Biochemist: The target is CoA pyrophosphatase from Pseudomonadota.

Target sequence: MNLVRKIVDEIARGEITLLRERLLSTAPEVPQVPKRSDYDLGPGARPEGSRELTPAAVLVPVVARKEPTLLFTRRTPHLSRHAGQVSFPGGRVHDNDLSLVDTALREMQEETGIVRGNVRVAGFLESYETGTGFAILPVVGLLTDDFEVLPDPNEVEEVFEVPLAFLLDGGNRERRSMEWEGRRREFYAFTYGSHYIWGATAGILVSFADRLMGS

Starting minibinder: MSEEVKESLEKFYENFDTIQKMMKAMGKKHNLTKEQLKEELKIFLYMFYPNGEELYDYISEEDIDKLVN

Computed backbone of the complex, before any changes:
């Protein structure tokens, strides 16, 4: 409402004081039981028993335009994995990463060419568990509008932006369901032009929107 | 290909005809294009098959075409 408008207006000026107040100020030290997941809309679908989650990080890049946006990638189709999927820049932790923030920034630069010097870290969202066995730390960062995109075409087919106001409008948040063999799955999605955002990316967007709106 | 993905692929093909019927019904009910149906297939695999995101890449183009036509 009024506070959300103030946060958006602040971002448009390239400032993040109010945004930081809505975010977690410190990253979790180690993978924890994530508080957000692909099972948020249907906890009964979560497999029973403990399983070890693979640590990963994504950057949630907030671009300081007159109308602020979030930046996404669309992965290049491959015979081996991840055909055409929309996601935030990110990936699994590598041995040489200094932190989960370092993971997010390294992956962003590898995928999009945007250098870490263009990123001002604002804070974090709750860790997110995917149905594919990852524990993702979402790192929220401000991108100044003077960045350059040089995508690696072997990794990324497209880099695109979606207005933050669109993503924060609850009327644009789709809630879908599917049923198979008596099992029901529910999930969030967003449709922006030709882009369809679903799965963990949509779940992280909902987590971000919820924190900005005070939920 | 990991053993988990191999097992998922085997189960997918065991259910191929049933999945095809489901995809055809969905496309007819909602007047979906082939590209929209491909996206729906990716979502379906993600939601109901272990490693479903990766699984799509191992399904042949011919078999995908059978599911979305």
């Amino acid at each position: 409402m009024n506070l959300v408008r103030k946060i958006v207006d602040e971002i448009a000026r390239g400032e993040i004081t109010l945004l930081r107040e809505r975010l977690l100020s410190t990253a979790p030290e180690v993978p924890q039981v994530p508080k957000r997941s692909d099972y948020d809309l249907g906890p009964g679908a979560r497999p029973e028993g403990s399983r070890e989650l693979t640590p990963a990080a994504v950057l949630v890049p907030v671009v300081a335009r007159k109308e602020p946006t979030l930046l996404f990638t669309r992965r290049t189709p491959h015979l081996s994995r991840h055909a055409g999927q929309v996601s935030f820049p990110g990936g699994r932790v590598h041995d040489n990463d200094l932190s989960l923030v370092d993971t997010a920034l390294r992956e962003m630069q590898e995928e999009t060419g945007i250098v870490r010097g263009n990123v001002r870290v604002a804070g974090f969202l709750e860790s997110y568990e995917t149905g594919t066995g990852f524990a993702i730390l979402p790192v929220v960062g401000l991108l100044t509008d003077d960045f350059e995109v040089l995508p690696d075409p072997n990794e990324v087919e497209e880099v695109f932006e979606v207005p933050l106001a669109f993503l924060l409008d609850g009327g644009n948040r789709e809630r879908r369901s599917m049923e198979w063999e008596g099992r029901r799955r529910e999930f969030y999605a967003f449709t922006y032009g030709s882009h369809y955002i679903w799965g963990a990316t949509a779940g992280i967007l909902v987590s971000f929107a919820d924190r900005l709106m005070g939920s | 290909m990991s053993e988990e993905v191999k097992e998922s692929l085997e189960k997918f093909y065991e259910n191929f005809d049933t999945i095809q019927k489901m995809m055809k019904a969905m496309g007819k009910k909602h007047n979906l294009t082939k590209e929209q149906l491909k996206e729906e297939l990716k979502i379906f695999l993600y939601m109901f098959y272990p490693n479903g995101e990766e699984l799509y890449d191992y399904i042949s183009e011919e078999d995908i075409d059978k599911l979305v036509n």

All structures and binding outcomes here come from computed models of the complex, not from measurements.

What does changing binder phenylalanine 48 to asparagine do?

Structural biologist: Phe48, on helix 2, rests against the target's Met178, Glu179, Trp180, Arg183 and Arg185. Predicted binding is far weaker with asparagine, and the starting design remains the current lead. No reliable pose emerges, probably because a small polar amide cannot replace the ring's broad nonpolar surface.

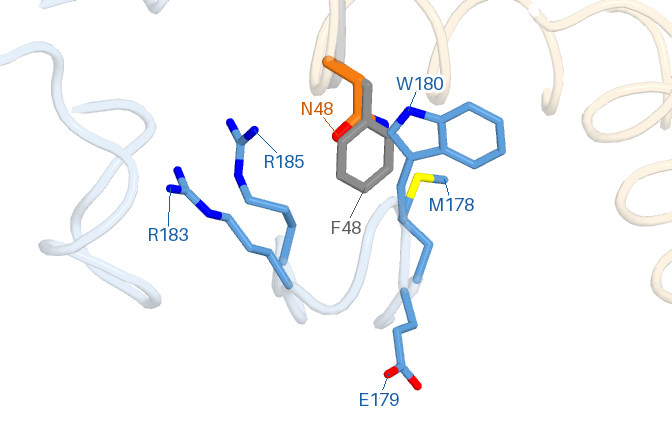
Phenylalanine 48 to asparagine, with the old side chain gray, the new one orange, and target residues including Met178, Trp180 and Arg185 blue. Each close-up shows one of several predicted models, with close polar atoms joined by dashes; a bond that most other predictions lack is treated as absent in the text.

Biochemist: What about binder tyrosine 46 to phenylalanine?

Structural biologist: This helix 2 tyrosine hydrogen-bonds to target Asp38 and touches Thr132 and Trp198. Predicted affinity falls. Phenylalanine meets target Gly131 and Trp198 but has no hydroxyl to offer Asp38, which likely accounts for the loss.

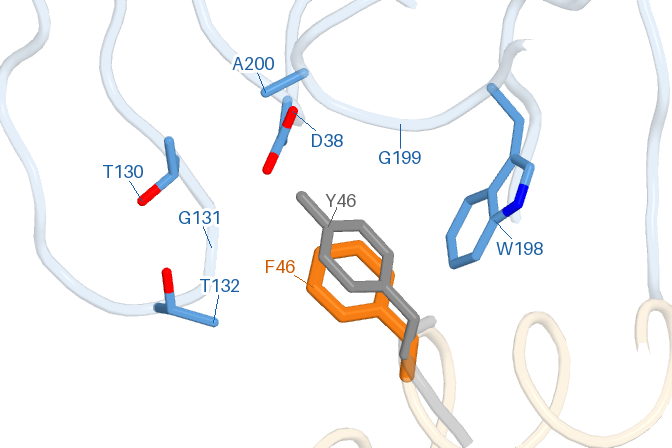
Tyrosine 46 to phenylalanine, near target Asp38, Thr132 and Trp198.

Biochemist: And binder lysine 42 to tryptophan?

Structural biologist: Lys42, also on helix 2, hydrogen-bonds to the backbone of target Ala83. The substitution is predicted to be tolerated, but is not kept. Tryptophan hydrogen-bonds to target His82 and lies against Gln85 and Trp198. Binder Tyr46 and Asp57 lose their hydrogen bonds to the target, so gains and losses may cancel.

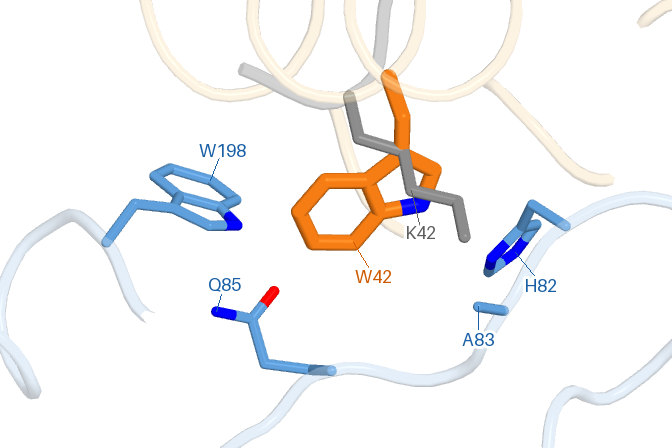
Lysine 42 to tryptophan, with target His82, Ala83, Gln85 and Trp198.

Biochemist: The next step changes binder aspartate 57 to asparagine, on helix 3.

Structural biologist: Asp57 touches target Ser80 and hydrogen-bonds to the backbone of Arg81. Predicted affinity is essentially unchanged. Asparagine makes no lasting contact, suggesting that these interactions contribute little.

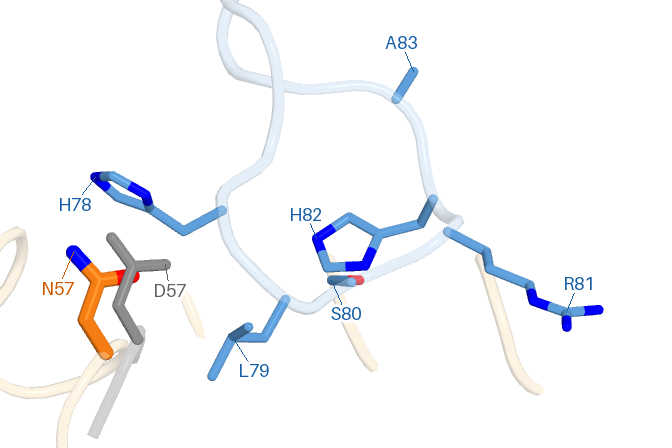
Aspartate 57 to asparagine, beside target Ser80, Arg81 and His82.

Biochemist: How does binder phenylalanine 48 to methionine fare?

Structural biologist: The ring covers the target strands around Met178, Trp180 and Arg185. Predicted binding is about as strong with methionine, and the current lead stands. Methionine covers much the same patch and makes a backbone hydrogen bond to target Arg183. Given the asparagine result, this position seems to need hydrophobic bulk, though not necessarily a ring.

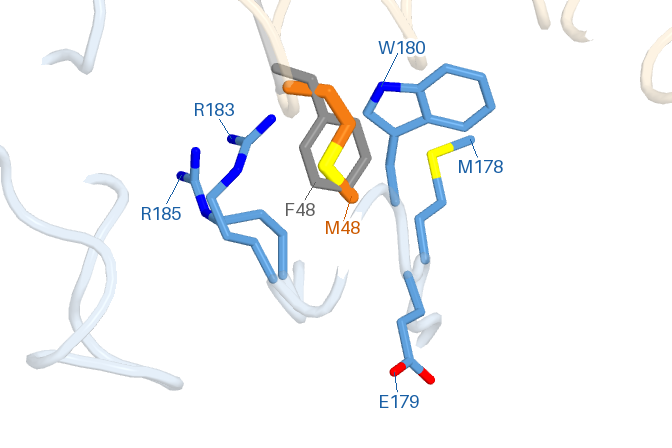
Phenylalanine 48 to methionine, among target Met178, Trp180, Arg183 and Arg185.

Biochemist: What happens with binder isoleucine 43 to threonine?

Structural biologist: Ile43, on helix 2, nestles among target Met178, Phe187, Tyr196 and Trp198. Predicted affinity decreases sharply, and the binder cannot be placed with confidence. Threonine is also beta-branched, but is presumably too small and polar for this largely aromatic pocket.

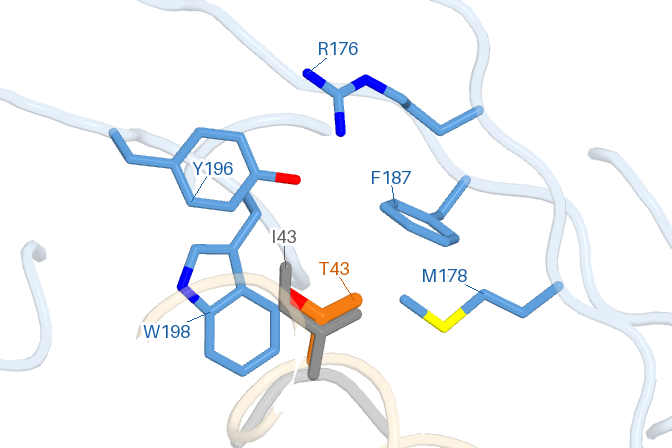
Isoleucine 43 to threonine, with target Met178, Phe187, Tyr196 and Trp198.

Biochemist: And binder aspartate 57 to proline?

Structural biologist: The aspartate meets the target loop at Ser80 and Arg81. Proline is predicted to be tolerated, without displacing the current lead. It has no steady partner, while binder Tyr46 and Glu53 gain interactions with target His82. Again the aspartate looks dispensable.

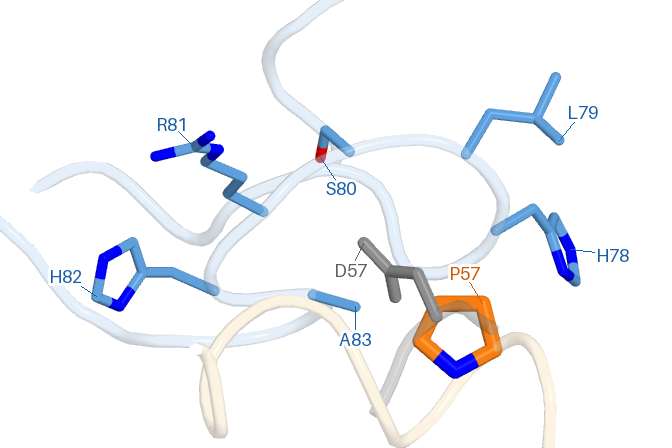
Aspartate 57 to proline, beside target Ser80, Arg81 and His82.

Biochemist: What does binder glutamate 53 to phenylalanine do?

Structural biologist: Glu53, on helix 3, leans on target His82. Predicted affinity stays about level, so glutamate remains. The ring also reaches target Gln85 and Trp198, while binder Asp57 loses its hydrogen bond. The contacts do not clearly explain why the added surface brings no gain.

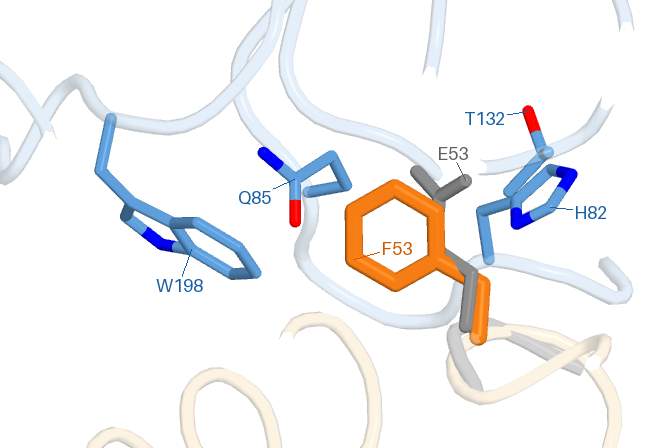
Glutamate 53 to phenylalanine, near target His82, Gln85 and Trp198.

Biochemist: How about binder phenylalanine 44 to valine?

Structural biologist: Phe44, on helix 2, contacts target Met178 and Trp180. Predicted binding is weaker. Valine keeps Met178 but no longer reaches Trp180, so lost packing against that indole is a plausible cause. Valine's lower preference for helices may contribute.

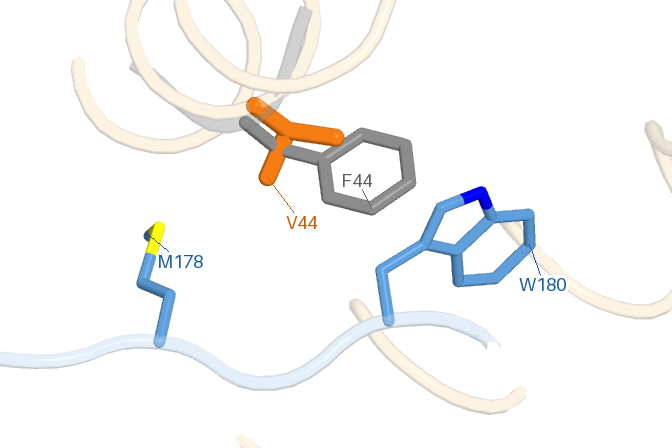
Phenylalanine 44 to valine, with target Met178 and Trp180.

Biochemist: And binder glutamate 40 to lysine?

Structural biologist: Glu40, on helix 2, forms a salt bridge with target Arg176. The substitution is predicted to be severely damaging. There is no dependable pose to inspect, but reversing the charge would be expected to turn attraction to the arginine into repulsion.

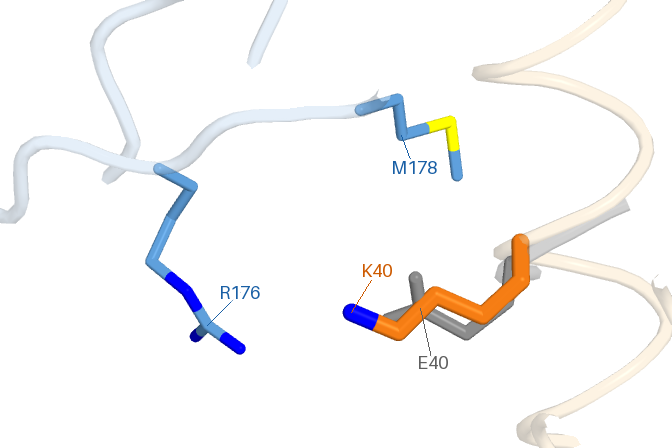
Glutamate 40 to lysine, near target Arg176 and Met178.

Biochemist: The next step is binder asparagine 69 to glutamate.

Structural biologist: Asn69 ends the chain in a loop, with no persistent target contact. Predicted affinity hardly moves, and the substitution is not adopted. Glutamate finds no partner either, probably because it lies too far from the target.

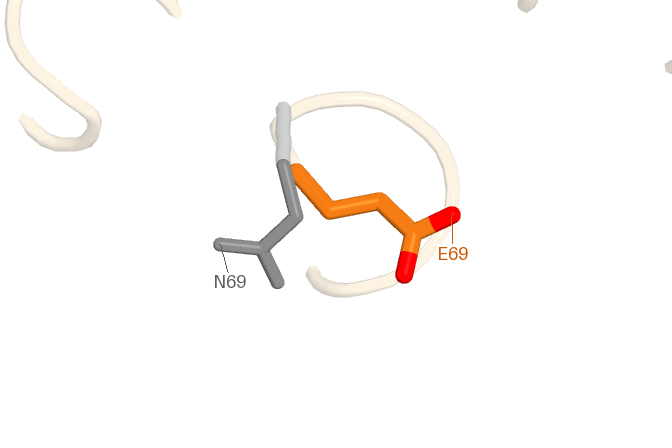
Asparagine 69 to glutamate, with no target residue close enough to draw.

Biochemist: What about binder methionine 47 to leucine?

Structural biologist: Met47, on helix 2, lies against target Arg185 and Phe187, with a backbone hydrogen bond to Arg185. Predicted affinity rises, and this variant becomes the current lead. Leucine retains those interactions and adds target Met178. Its branched, less flexible side chain may fit this hydrophobic patch more snugly. Elsewhere, binder Lys42 gains contact with target Trp198, while binder Phe44 leaves Met178 and binder Asp57 loses its hydrogen bond.

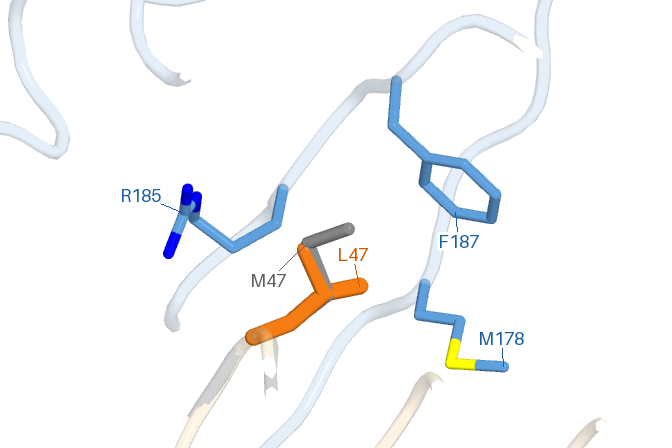
Methionine 47 to leucine, among target Met178, Arg185 and Phe187.

Biochemist: And binder glutamate 53 to aspartate?

Structural biologist: In the current lead, Glu53 touches target Thr132. Predicted binding is stronger with aspartate, which is carried forward alongside Leu47. Asp53 keeps Thr132, settles against target His82 and makes a backbone hydrogen bond with it. The charge is the same, so the shorter side chain may simply let helix 3 sit better against that loop.

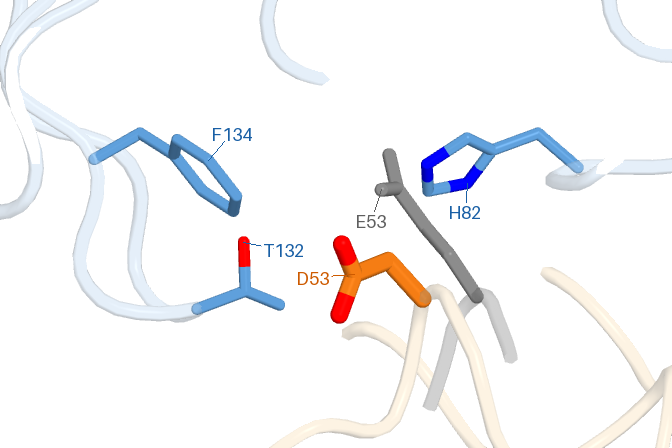
Glutamate 53 to aspartate, near target His82, Thr132 and Phe134.

Biochemist: How does binder isoleucine 43 to proline fare?

Structural biologist: Ile43 still occupies the pocket of target Met178, Phe187, Tyr196 and Trp198. Predicted affinity falls steeply, with no trustworthy pose. Proline likely underfills the pocket and, lacking a backbone amide hydrogen, may also distort helix 2.

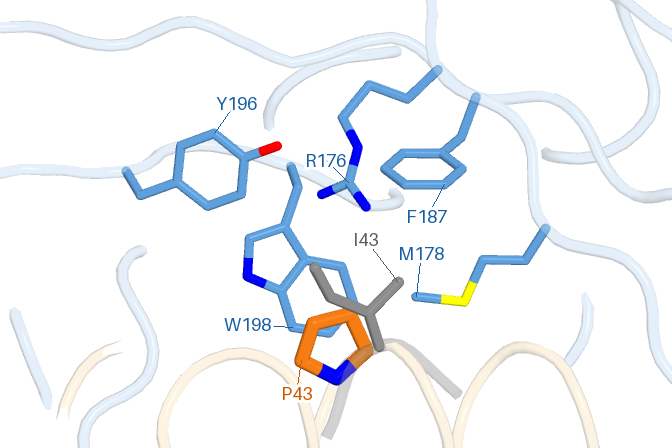
Isoleucine 43 to proline, laid onto the earlier design's pose, with target Met178, Phe187, Tyr196 and Trp198.

Biochemist: What does binder threonine 18 to arginine do?

Structural biologist: Thr18, on helix 1, touches target Trp180. Predicted binding is much the same, so threonine stays. Arginine preserves that contact and adds a salt bridge to target Glu181. Pairing with a loop residue may barely repay the cost of ordering and desolvating a long side chain.

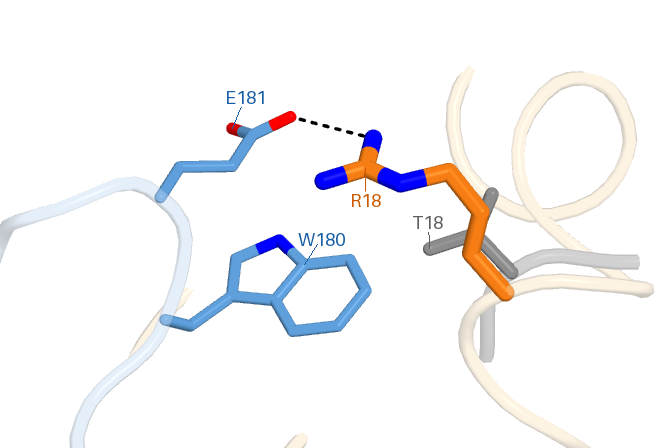
Threonine 18 to arginine, beside target Trp180 and Glu181.

Biochemist: And binder aspartate 57 to serine?

Structural biologist: Asp57 now rests on target Arg81 and hydrogen-bonds to the backbone of His82. Serine is predicted to be tolerated, leaving the current lead in place. It instead touches target Ser80 and hydrogen-bonds to its backbone. Together with asparagine and proline, this suggests a permissive position.

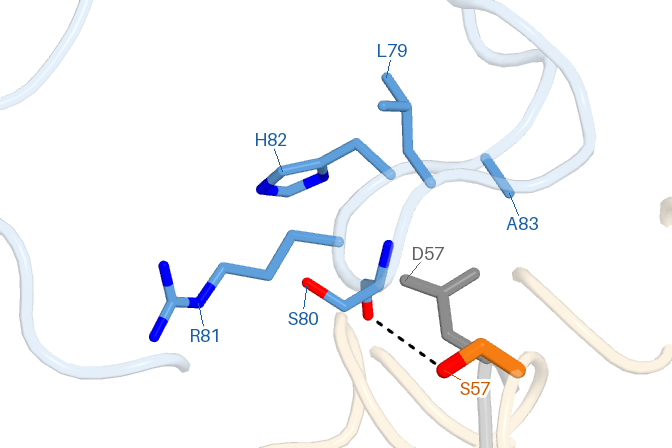
Aspartate 57 to serine, with target Ser80, Arg81 and His82.

Biochemist: What does binder lysine 42 to tryptophan do in the current lead?

Structural biologist: Here Lys42 hydrogen-bonds to the backbone of target Ala83 and also lies against Trp198. Predicted affinity decreases, so lysine is retained. Tryptophan again touches target His82, Gln85 and Trp198, but without its earlier hydrogen bond. Although binder Tyr46 and Tyr56 gain hydrogen bonds, binder Asp53 loses its packing against His82 and binder Asp57 its bond to that backbone. The bulky ring may disturb the arrangement that comes with Asp53, which would explain why the same substitution is neutral in the starting design.

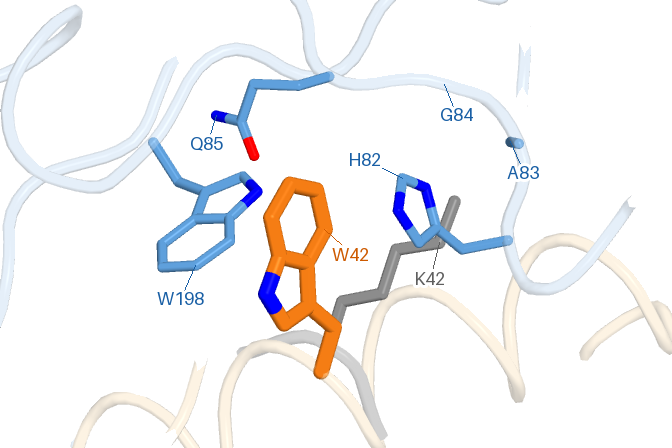
Lysine 42 to tryptophan, near target His82, Ala83, Gln85 and Trp198.

Biochemist: Which design comes out best overall?

Structural biologist: The one combining methionine 47 to leucine with glutamate 53 to aspartate. Its predicted binding is far stronger than the starting design's, and its interface is modelled with confidence.

Final sequence: MSEEVKESLEKFYENFDTIQKMMKAMGKKHNLTKEQLKEELKIFLYLFYPNGDELYDYISEEDIDKLVN

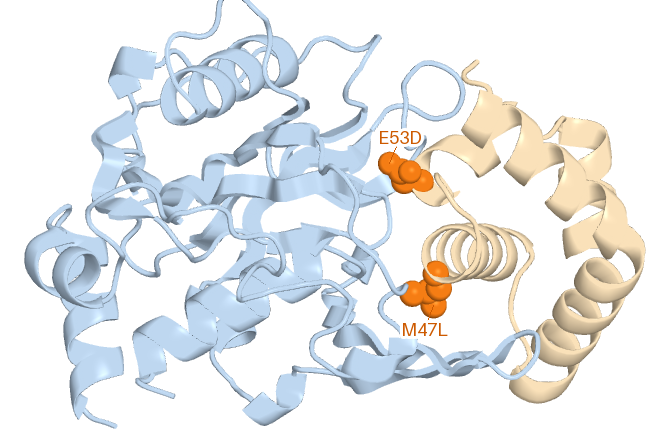
The final complex, with the target pale blue, the binder pale orange, and binder Leu47 and Asp53 as orange spheres.

Biochemist: So what does this target want from a binder?

Structural biologist: The predictions favor a hydrophobic face on helix 2 against target Met178, Trp180, Phe187, Tyr196 and Trp198. On the binder, that means isoleucine at 43, a large side chain such as phenylalanine at 44, leucine over methionine at 47, and phenylalanine or methionine at 48. Helix 1 also covers target Trp180.

Around that core, they favor binder Glu40 opposite target Arg176, the hydroxyl of binder Tyr46 for target Asp38, and the short binder Asp53 beside target His82. Binder positions 18, 57 and 69 accept the substitutions tried, without predicted gain. The predictions argue against threonine or proline at 43, a small polar residue at 48, valine at 44, a positive charge at 40, and tryptophan in place of Lys42 once Leu47 and Asp53 are present.